Designing a nanobody against a Burkholderiales GNAT family acetyltransferase

The site on this acetyltransferase posed a mixed chemical problem. It combined positively charged arginines, aromatic rings and exposed backbone across helices, strands and loops, so a binder had to accommodate charged and nonpolar surfaces side by side. All structures and effects on binding described here were computed, and none was measured.

Target sequence: MSTPATTSRHQVCSPDAHVELSLNSEGGLAGYTVFNRLVELERRADRYLRAPHSKYDPAYQRRGLATAVYRWGLDAGLCLMTGARQSPGAHALWHALARRYELGYVDLRSKTLRYLGPQVRPQVLDDLHTRMILLGQGWTMDGFCAAAGMR

Starting nanobody sequence: QVQLVESGGGLVQAGGSLRLSCAASERIDSFFAMGWFRQAPGKEREFVAAILDGANRTDYADSVKGRFTISRDNNKNTISLQMNSLKPEDTAVYYCAARSDFGPLSSEEWYDHWGQGTQVTVSS

Co-folded model of the target and the binder:
Amino acid sequence: MSTPATTSRHQVCSPDAHVELSLNSEGGLAGYTVFNRLVELERRADRYLRAPHSKYDPAYQRRGLATAVYRWGLDAGLCLMTGARQSPGAHALWHALARRYELGYVDLRSKTLRYLGPQVRPQVLDDLHTRMILLGQGWTMDGFCAAAGMR
Amino acid sequence: QVQLVESGGGLVQAGGSLRLSCAASERIDSFFAMGWFRQAPGKEREFVAAILDGANRTDYADSVKGRFTISRDNNKNTISLQMNSLKPEDTAVYYCAARSDFGPLSSEEWYDHWGQGTQVTVSS
């Protein structure tokens, strides 16, 4: 079975999510990436911070589609944050992205973020309040902390 | 609803400078980005510059890079466009725009809010 060589992206937006659909050359769905609003935070974070996840048809997996969509957001200046749990594949993707984008750890409680540093101990990493963040182009960690009201 | 009001347009000689300003009815730090577009008669509207809040990030069209500078003043709740070394080709109506969601900064379809525009005319 041959898969189409090219994909295109199509946006679907709602108050709580921005979805990037990846369509093959025949118009069929190859997969999607969702940039969710973080309901655990105040709405002011919606403008610069999203929680992404992706799902792709097996025929389109391992082709860098999710990575390309994440980089598209990061290159546009969007920051990303993980959810409370992360699959091994998602974890690997985030660390691969960390080669080009600044990665850090935050504690998310009571609708506030606290910066934990560029690395954390294993016990902290296992805490469900600990999240990874990736900074979009143009952000510094100090600038992110200021925008998020941390420190 | 968001209102954007441009000012500072006018007539200027080639080689001169002009500073545009855009005042917003909401706090400008509530947007993902703000920017400037322009439209010359008979041409499609084109991207000029954009600035993000929180990030140290500005983007420019190739045709204005090095000559124009976008800036933000959160205290006055404005963005500005300093235009130096103006050319007759810069003659256009300049529009301030703002966007709430992330995405390509140079694509006008992503901007949610627009001003009425201000005319800039550069004479030879």

Residues were numbered sequentially along each chain, without an antibody numbering scheme. Each variant carried one mutation and was compared with the reference, meaning the best design up to that point.

The first mutation was N56D, in CDR2, and predicted binding improved. The binder's Asn56 had formed a backbone-to-backbone hydrogen bond with Gly138 in a target loop, and aspartate kept it. The unchanged contact did not explain the gain, although added negative charge may have suited an arginine-bearing site. This variant became the reference.

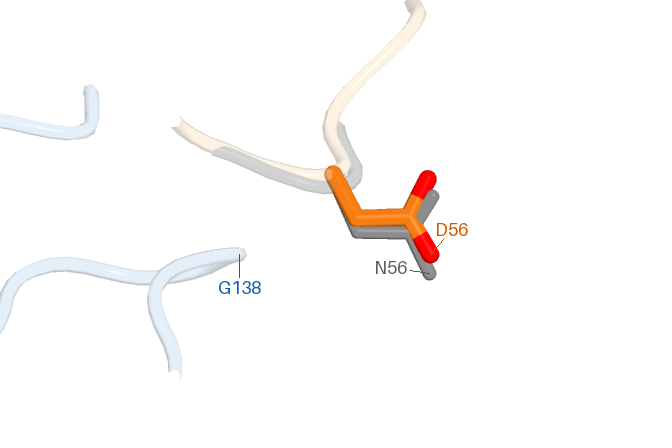
N56D is shown near Gly138, with the old side chain in gray, the new one in orange and the target in blue, as in all the close-ups. Here and below, any dashes link polar atoms that lie close in one sampled model; the text goes by what most predictions agree on, which may be fewer bonds.

Variant F31S, in CDR1, behaved as a weaker binder in the prediction. The binder's Phe31 had only grazed the target's Arg47, yet with serine the complex could not be modelled with confidence. So marginal a contact hardly accounted for the loss, and the ring may instead have supported the shape of its own loop. Phe31 stayed.

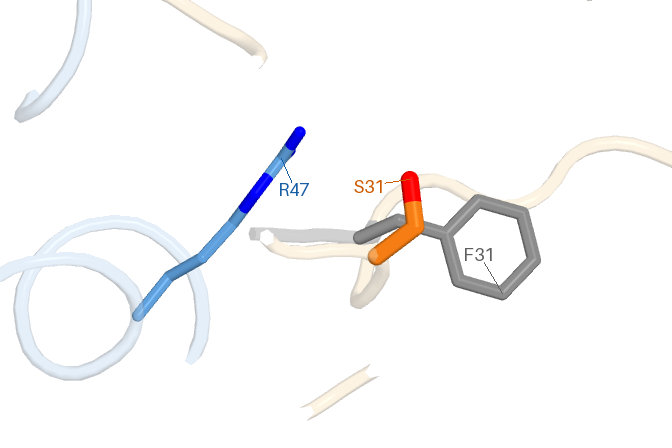
F31S is shown beside the target's Arg47.

For F102P, in CDR3, the computed verdict was a large loss. The binder's Phe102 had nestled against the target's His18, Phe35, Trp72, Gly73 and Leu78, a largely aromatic and nonpolar pocket. The proline variant had no reliable docked position. Proline offers no projecting ring to fill such a space and also constrains the backbone, and either could have mattered. The mutation was dropped.

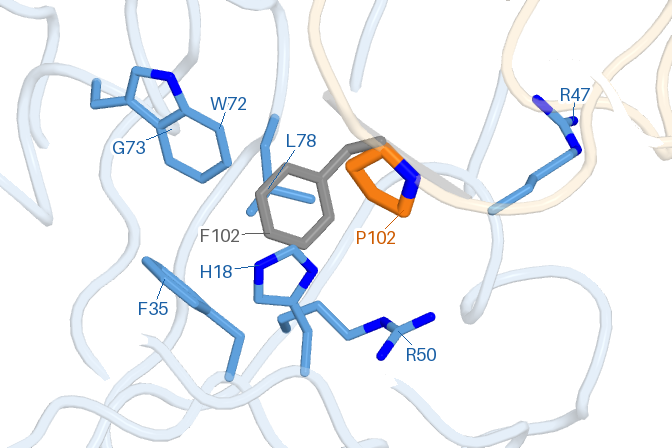
F102P is laid onto the earlier design's pose, among the target's His18, Phe35, Arg47, Arg50, Trp72, Gly73 and Leu78.

The D53K form of the binder was predicted to grip the target far less tightly. Asp53, in CDR2, had made a salt bridge with Arg47 on a target helix, whereas lysine left the binding arrangement uncertain. The mutation both removed an ion pair and put a positive charge near the arginine, and this variant alone could not separate those effects. The reference was unchanged.

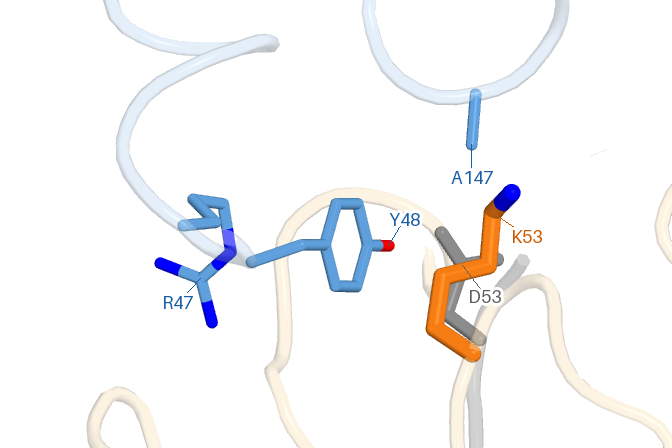
D53K is shown with the target's Arg47, Tyr48 and Ala147.

Next came D29R, in CDR1, and predicted binding worsened sharply. The binder's Asp29 had hydrogen bonded through its backbone to the target's Arg47, and no dependable complex emerged with arginine. A backbone bond need not depend on the side chain, so the likelier cause was a long cation brought close to the target's Arg44 and Arg47. Asp29 was retained.

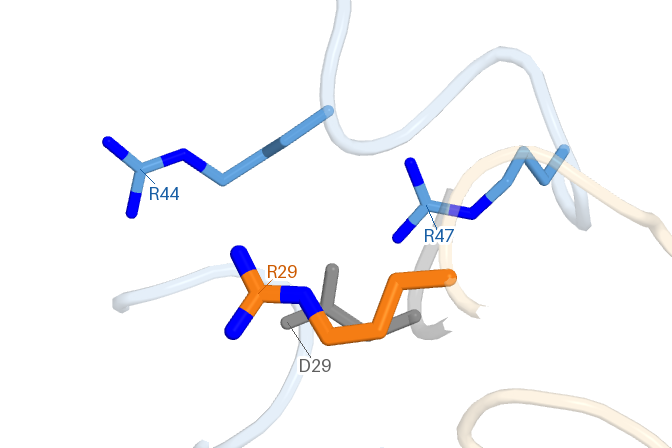
D29R is shown near the target's Arg44 and Arg47.

Variant F32Y, also in CDR1, was modelled as a severely compromised binder. Its Phe32 had rested on Gly77 in a target loop, where the absence of a side chain lets a ring approach the backbone closely. With tyrosine, the binder's placement became unreliable. The added hydroxyl may have lacked room or a hydrogen-bonding partner there. Phenylalanine remained.

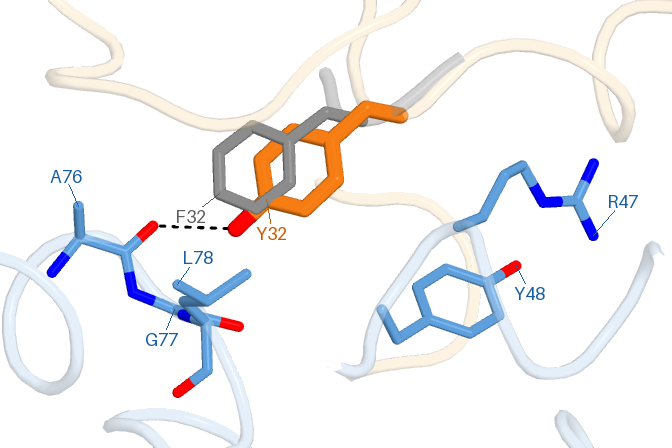
F32Y is shown with the target's Arg47, Tyr48, Ala76, Gly77 and Leu78.

For D53V, back in CDR2, the computed verdict was a gain. The salt bridge from the binder's Asp53 to the target's Arg47 disappeared, valine made no persistent target contact, and the binder's Ala55 lost its packing on the target's Gly138. These contacts did not explain the improvement. They did show that the salt bridge was dispensable, suggesting that lysine had suffered from its charge or length. D53V joined N56D in the reference.

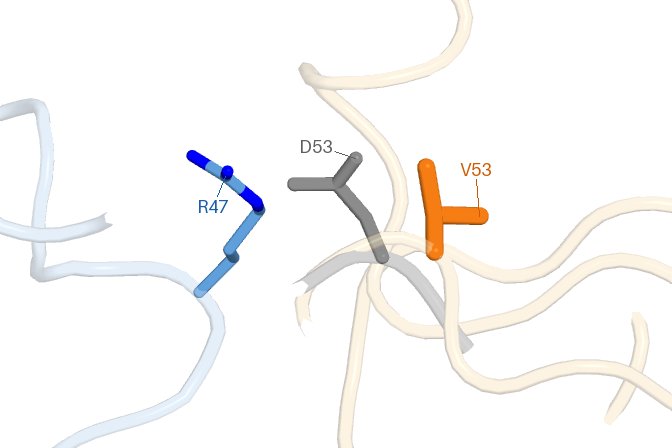
D53V is shown beside the target's Arg47.

The G54F form was expected to hold the target more tightly. Gly54, in CDR2, had only brushed the target's Trp139 and Ala147, while phenylalanine packed against both and reached Arg47 and Tyr48. The ring probably filled vacant space, where it could lie against aromatic neighbours and an arginine side chain. Elsewhere, the binder's Asp101 picked up a hydrogen bond to the target's His18, and its Asp56 lost the backbone bond to Gly138. G54F was carried forward.

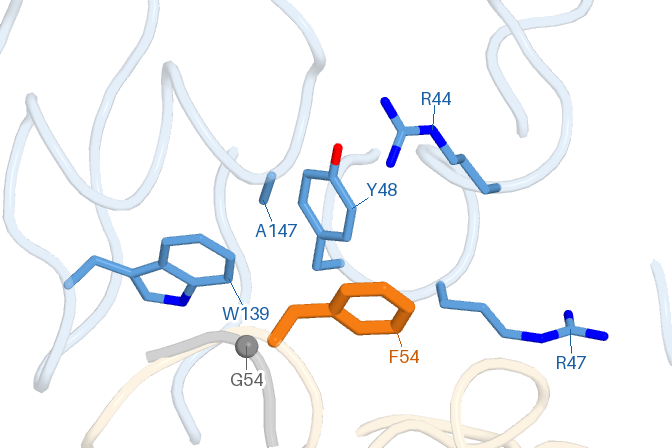
G54F is shown among the target's Arg44, Arg47, Tyr48, Trp139 and Ala147.

The next mutation was F102L, and predicted binding fell steeply. In place of the binder's Phe102 seated between the target's His18, Phe35, Trp72, Gly73 and Leu78, there was no trustworthy model of the complex. Leucine is nonpolar and lacks proline's backbone constraint, so the two results together suggested that the pocket needed the size or flat face of a ring. Phe102 was kept.

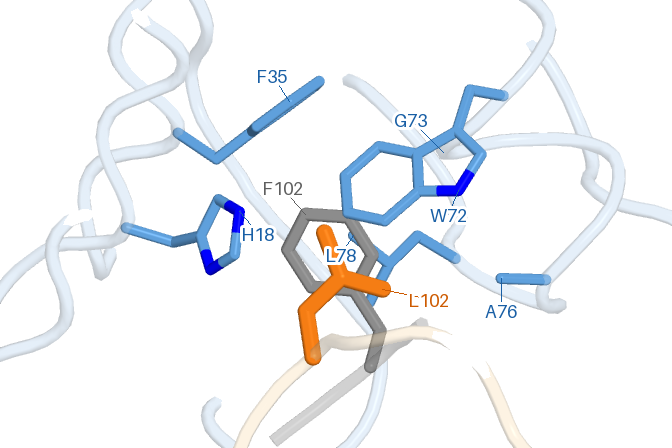
F102L is shown with the target's His18, Phe35, Trp72, Gly73, Ala76 and Leu78.

Variant L105M, in CDR3, came out as a poorer binder in the calculation. The binder's Leu105 had lightly touched Ala76 on a target helix, and methionine made no lasting contact. The contact change was too small to explain much, though branched leucine may have steadied the loop better than flexible methionine. The mutation was not adopted.

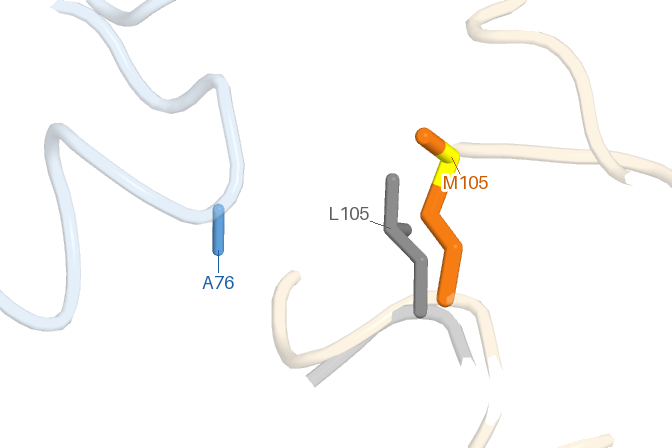
L105M is shown near the target's Ala76.

For F102H, the predicted verdict was a heavy loss. The packing of the binder's Phe102 in the pocket around the target's Phe35 and Trp72 again gave way to an uncertain complex. Histidine is flat and aromatic, but smaller and more polar. Taken with proline and leucine, it implied that size, flatness and nonpolar character were needed together. The reference stood.

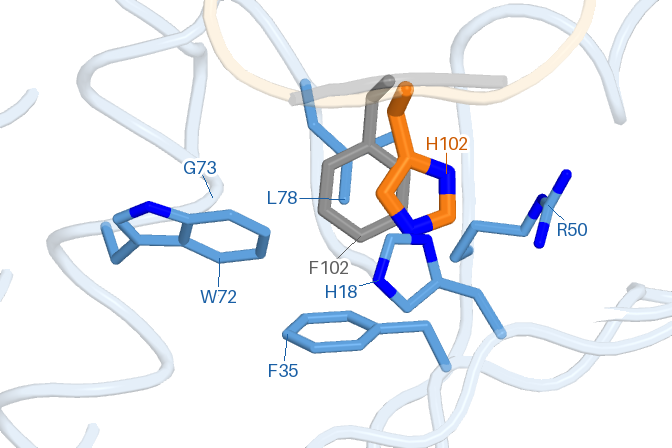
F102H is laid onto the earlier design's pose, among the target's His18, Phe35, Arg50, Trp72, Gly73 and Leu78.

The R99L form, altered in CDR3, was predicted to grip the target more firmly. Neither arginine nor leucine contacted the target consistently, but the binder's Phe32 gained packing on the target's Ala76. The benefit was presumably indirect, arising from a small rearrangement of the loops or from reduced positive charge. R99L entered the reference.

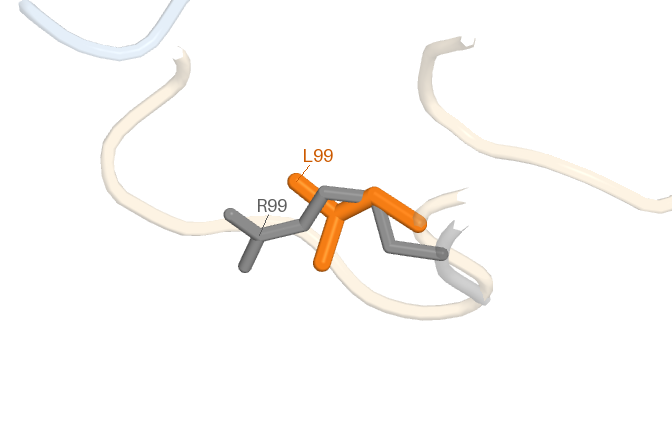
R99L is shown with no target residue close enough to be drawn.

Then came R57D, in CDR2, and predicted binding deteriorated greatly. The binder's Arg57 had hydrogen bonded to the backbone of the target's Asp75 and Gln137 and lain against Gln137 and Gly138. The aspartate variant could not be placed with confidence. Aspartate is much shorter, cannot donate side-chain hydrogen bonds to backbone carbonyls, and may have been repelled by Asp75. Negative charge was evidently not favored everywhere, and Arg57 stayed.

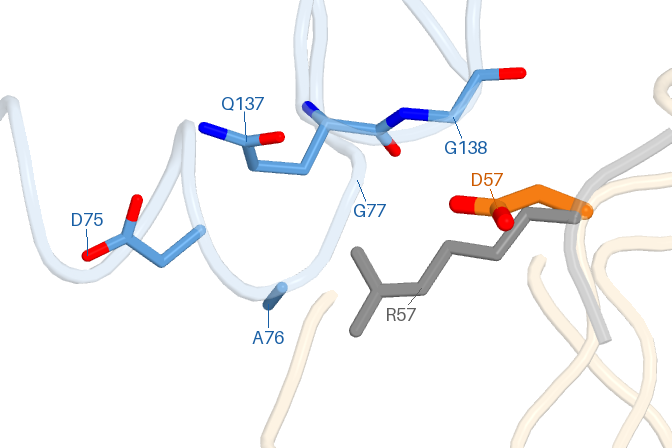
R57D is laid onto the earlier design's pose, with the target's Asp75, Ala76, Gly77, Gln137 and Gly138.

Variant F54G, a reversion, behaved as a weaker binder in the model. The binder's Phe54 had by then packed on the target's Arg44, Arg47, Tyr48 and Trp139, whereas glycine merely skimmed Trp139 and Ala147. Asp101 of the binder lost its hydrogen bond to His18, and Phe102 its contact with Gly73. New contacts from the binder's Asp29, Phe32 and Phe102 to the target's Arg47, Tyr48 and Arg50, respectively, apparently did not compensate. The ring's value thus held in a second background, and Phe54 remained.

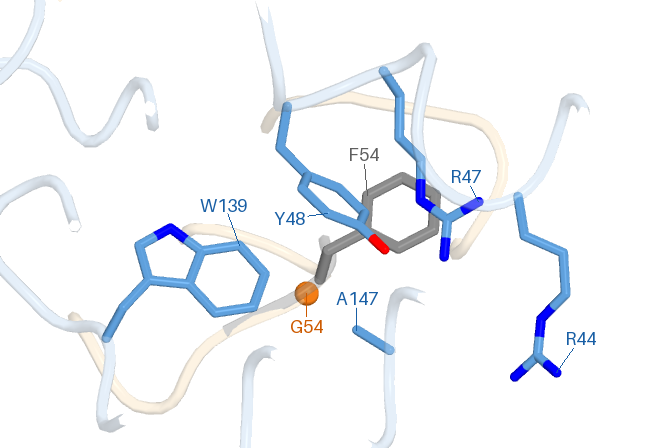
F54G is shown among the target's Arg44, Arg47, Tyr48, Trp139 and Ala147.

For R27H, in CDR1, the computed verdict was roughly neutral. Neither side chain engaged the target steadily, consistent with a peripheral position. Removing positive charge was therefore not enough in itself to help, and the reference kept Arg27.

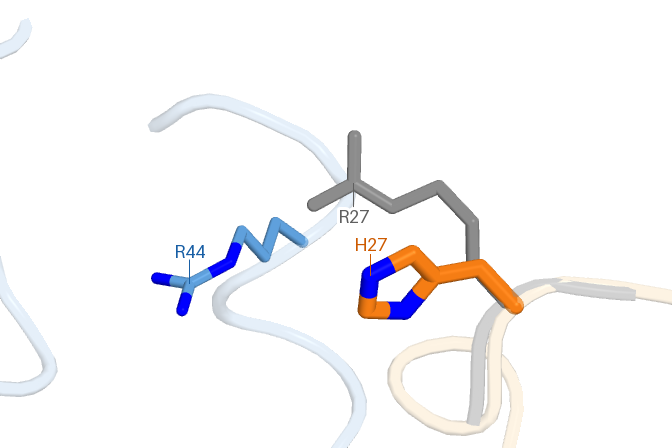
R27H is shown with the target's Arg44.

The best design overall combined D53V, G54F, N56D and R99L. Its predicted binding was far better than that of the starting nanobody, and its interface was modelled with confidence.

Final sequence: QVQLVESGGGLVQAGGSLRLSCAASERIDSFFAMGWFRQAPGKEREFVAAILVFADRTDYADSVKGRFTISRDNNKNTISLQMNSLKPEDTAVYYCAALSDFGPLSSEEWYDHWGQGTQVTVSS

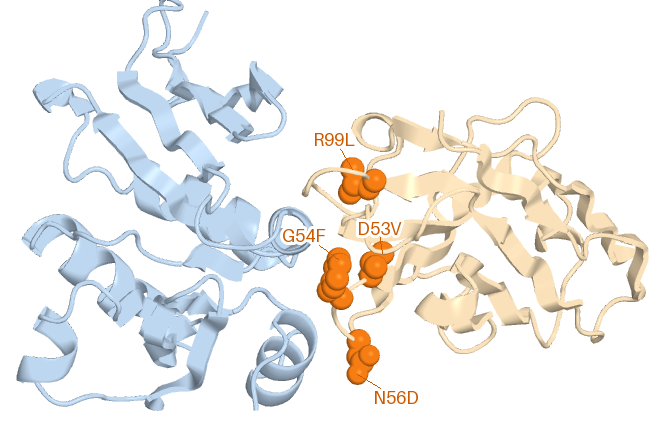
The final complex is shown with the target in pale blue, the binder in pale orange and the side chains that differ from the start as orange spheres.

The predictions favored an interface carried by phenylalanines on the binder: Phe102 in the pocket by the target's Phe35 and Trp72, Phe32 over Ala76, Gly77 and Leu78, and Phe54 against Arg44, Arg47, Tyr48 and Trp139. They also favored a long hydrogen-bond donor, Arg57, reaching the target backbone at Asp75 and Gln137. In the final model, the binder's Asp29 and Asp101 formed salt bridges with the target's Arg44 and Arg50, and its Pro104 and Trp110 packed on Trp72, though of these only Asp29 was varied.

Around that core, the predictions preferred the binder's Phe31, Val53, Asp56, Leu99 and Leu105, for reasons the direct contacts left unclear. They argued against positive charge at binder positions 29 and 53, an acid at 57, a hydroxyl on the ring at 32, and smaller or more polar replacements for the rings at 54 and 102.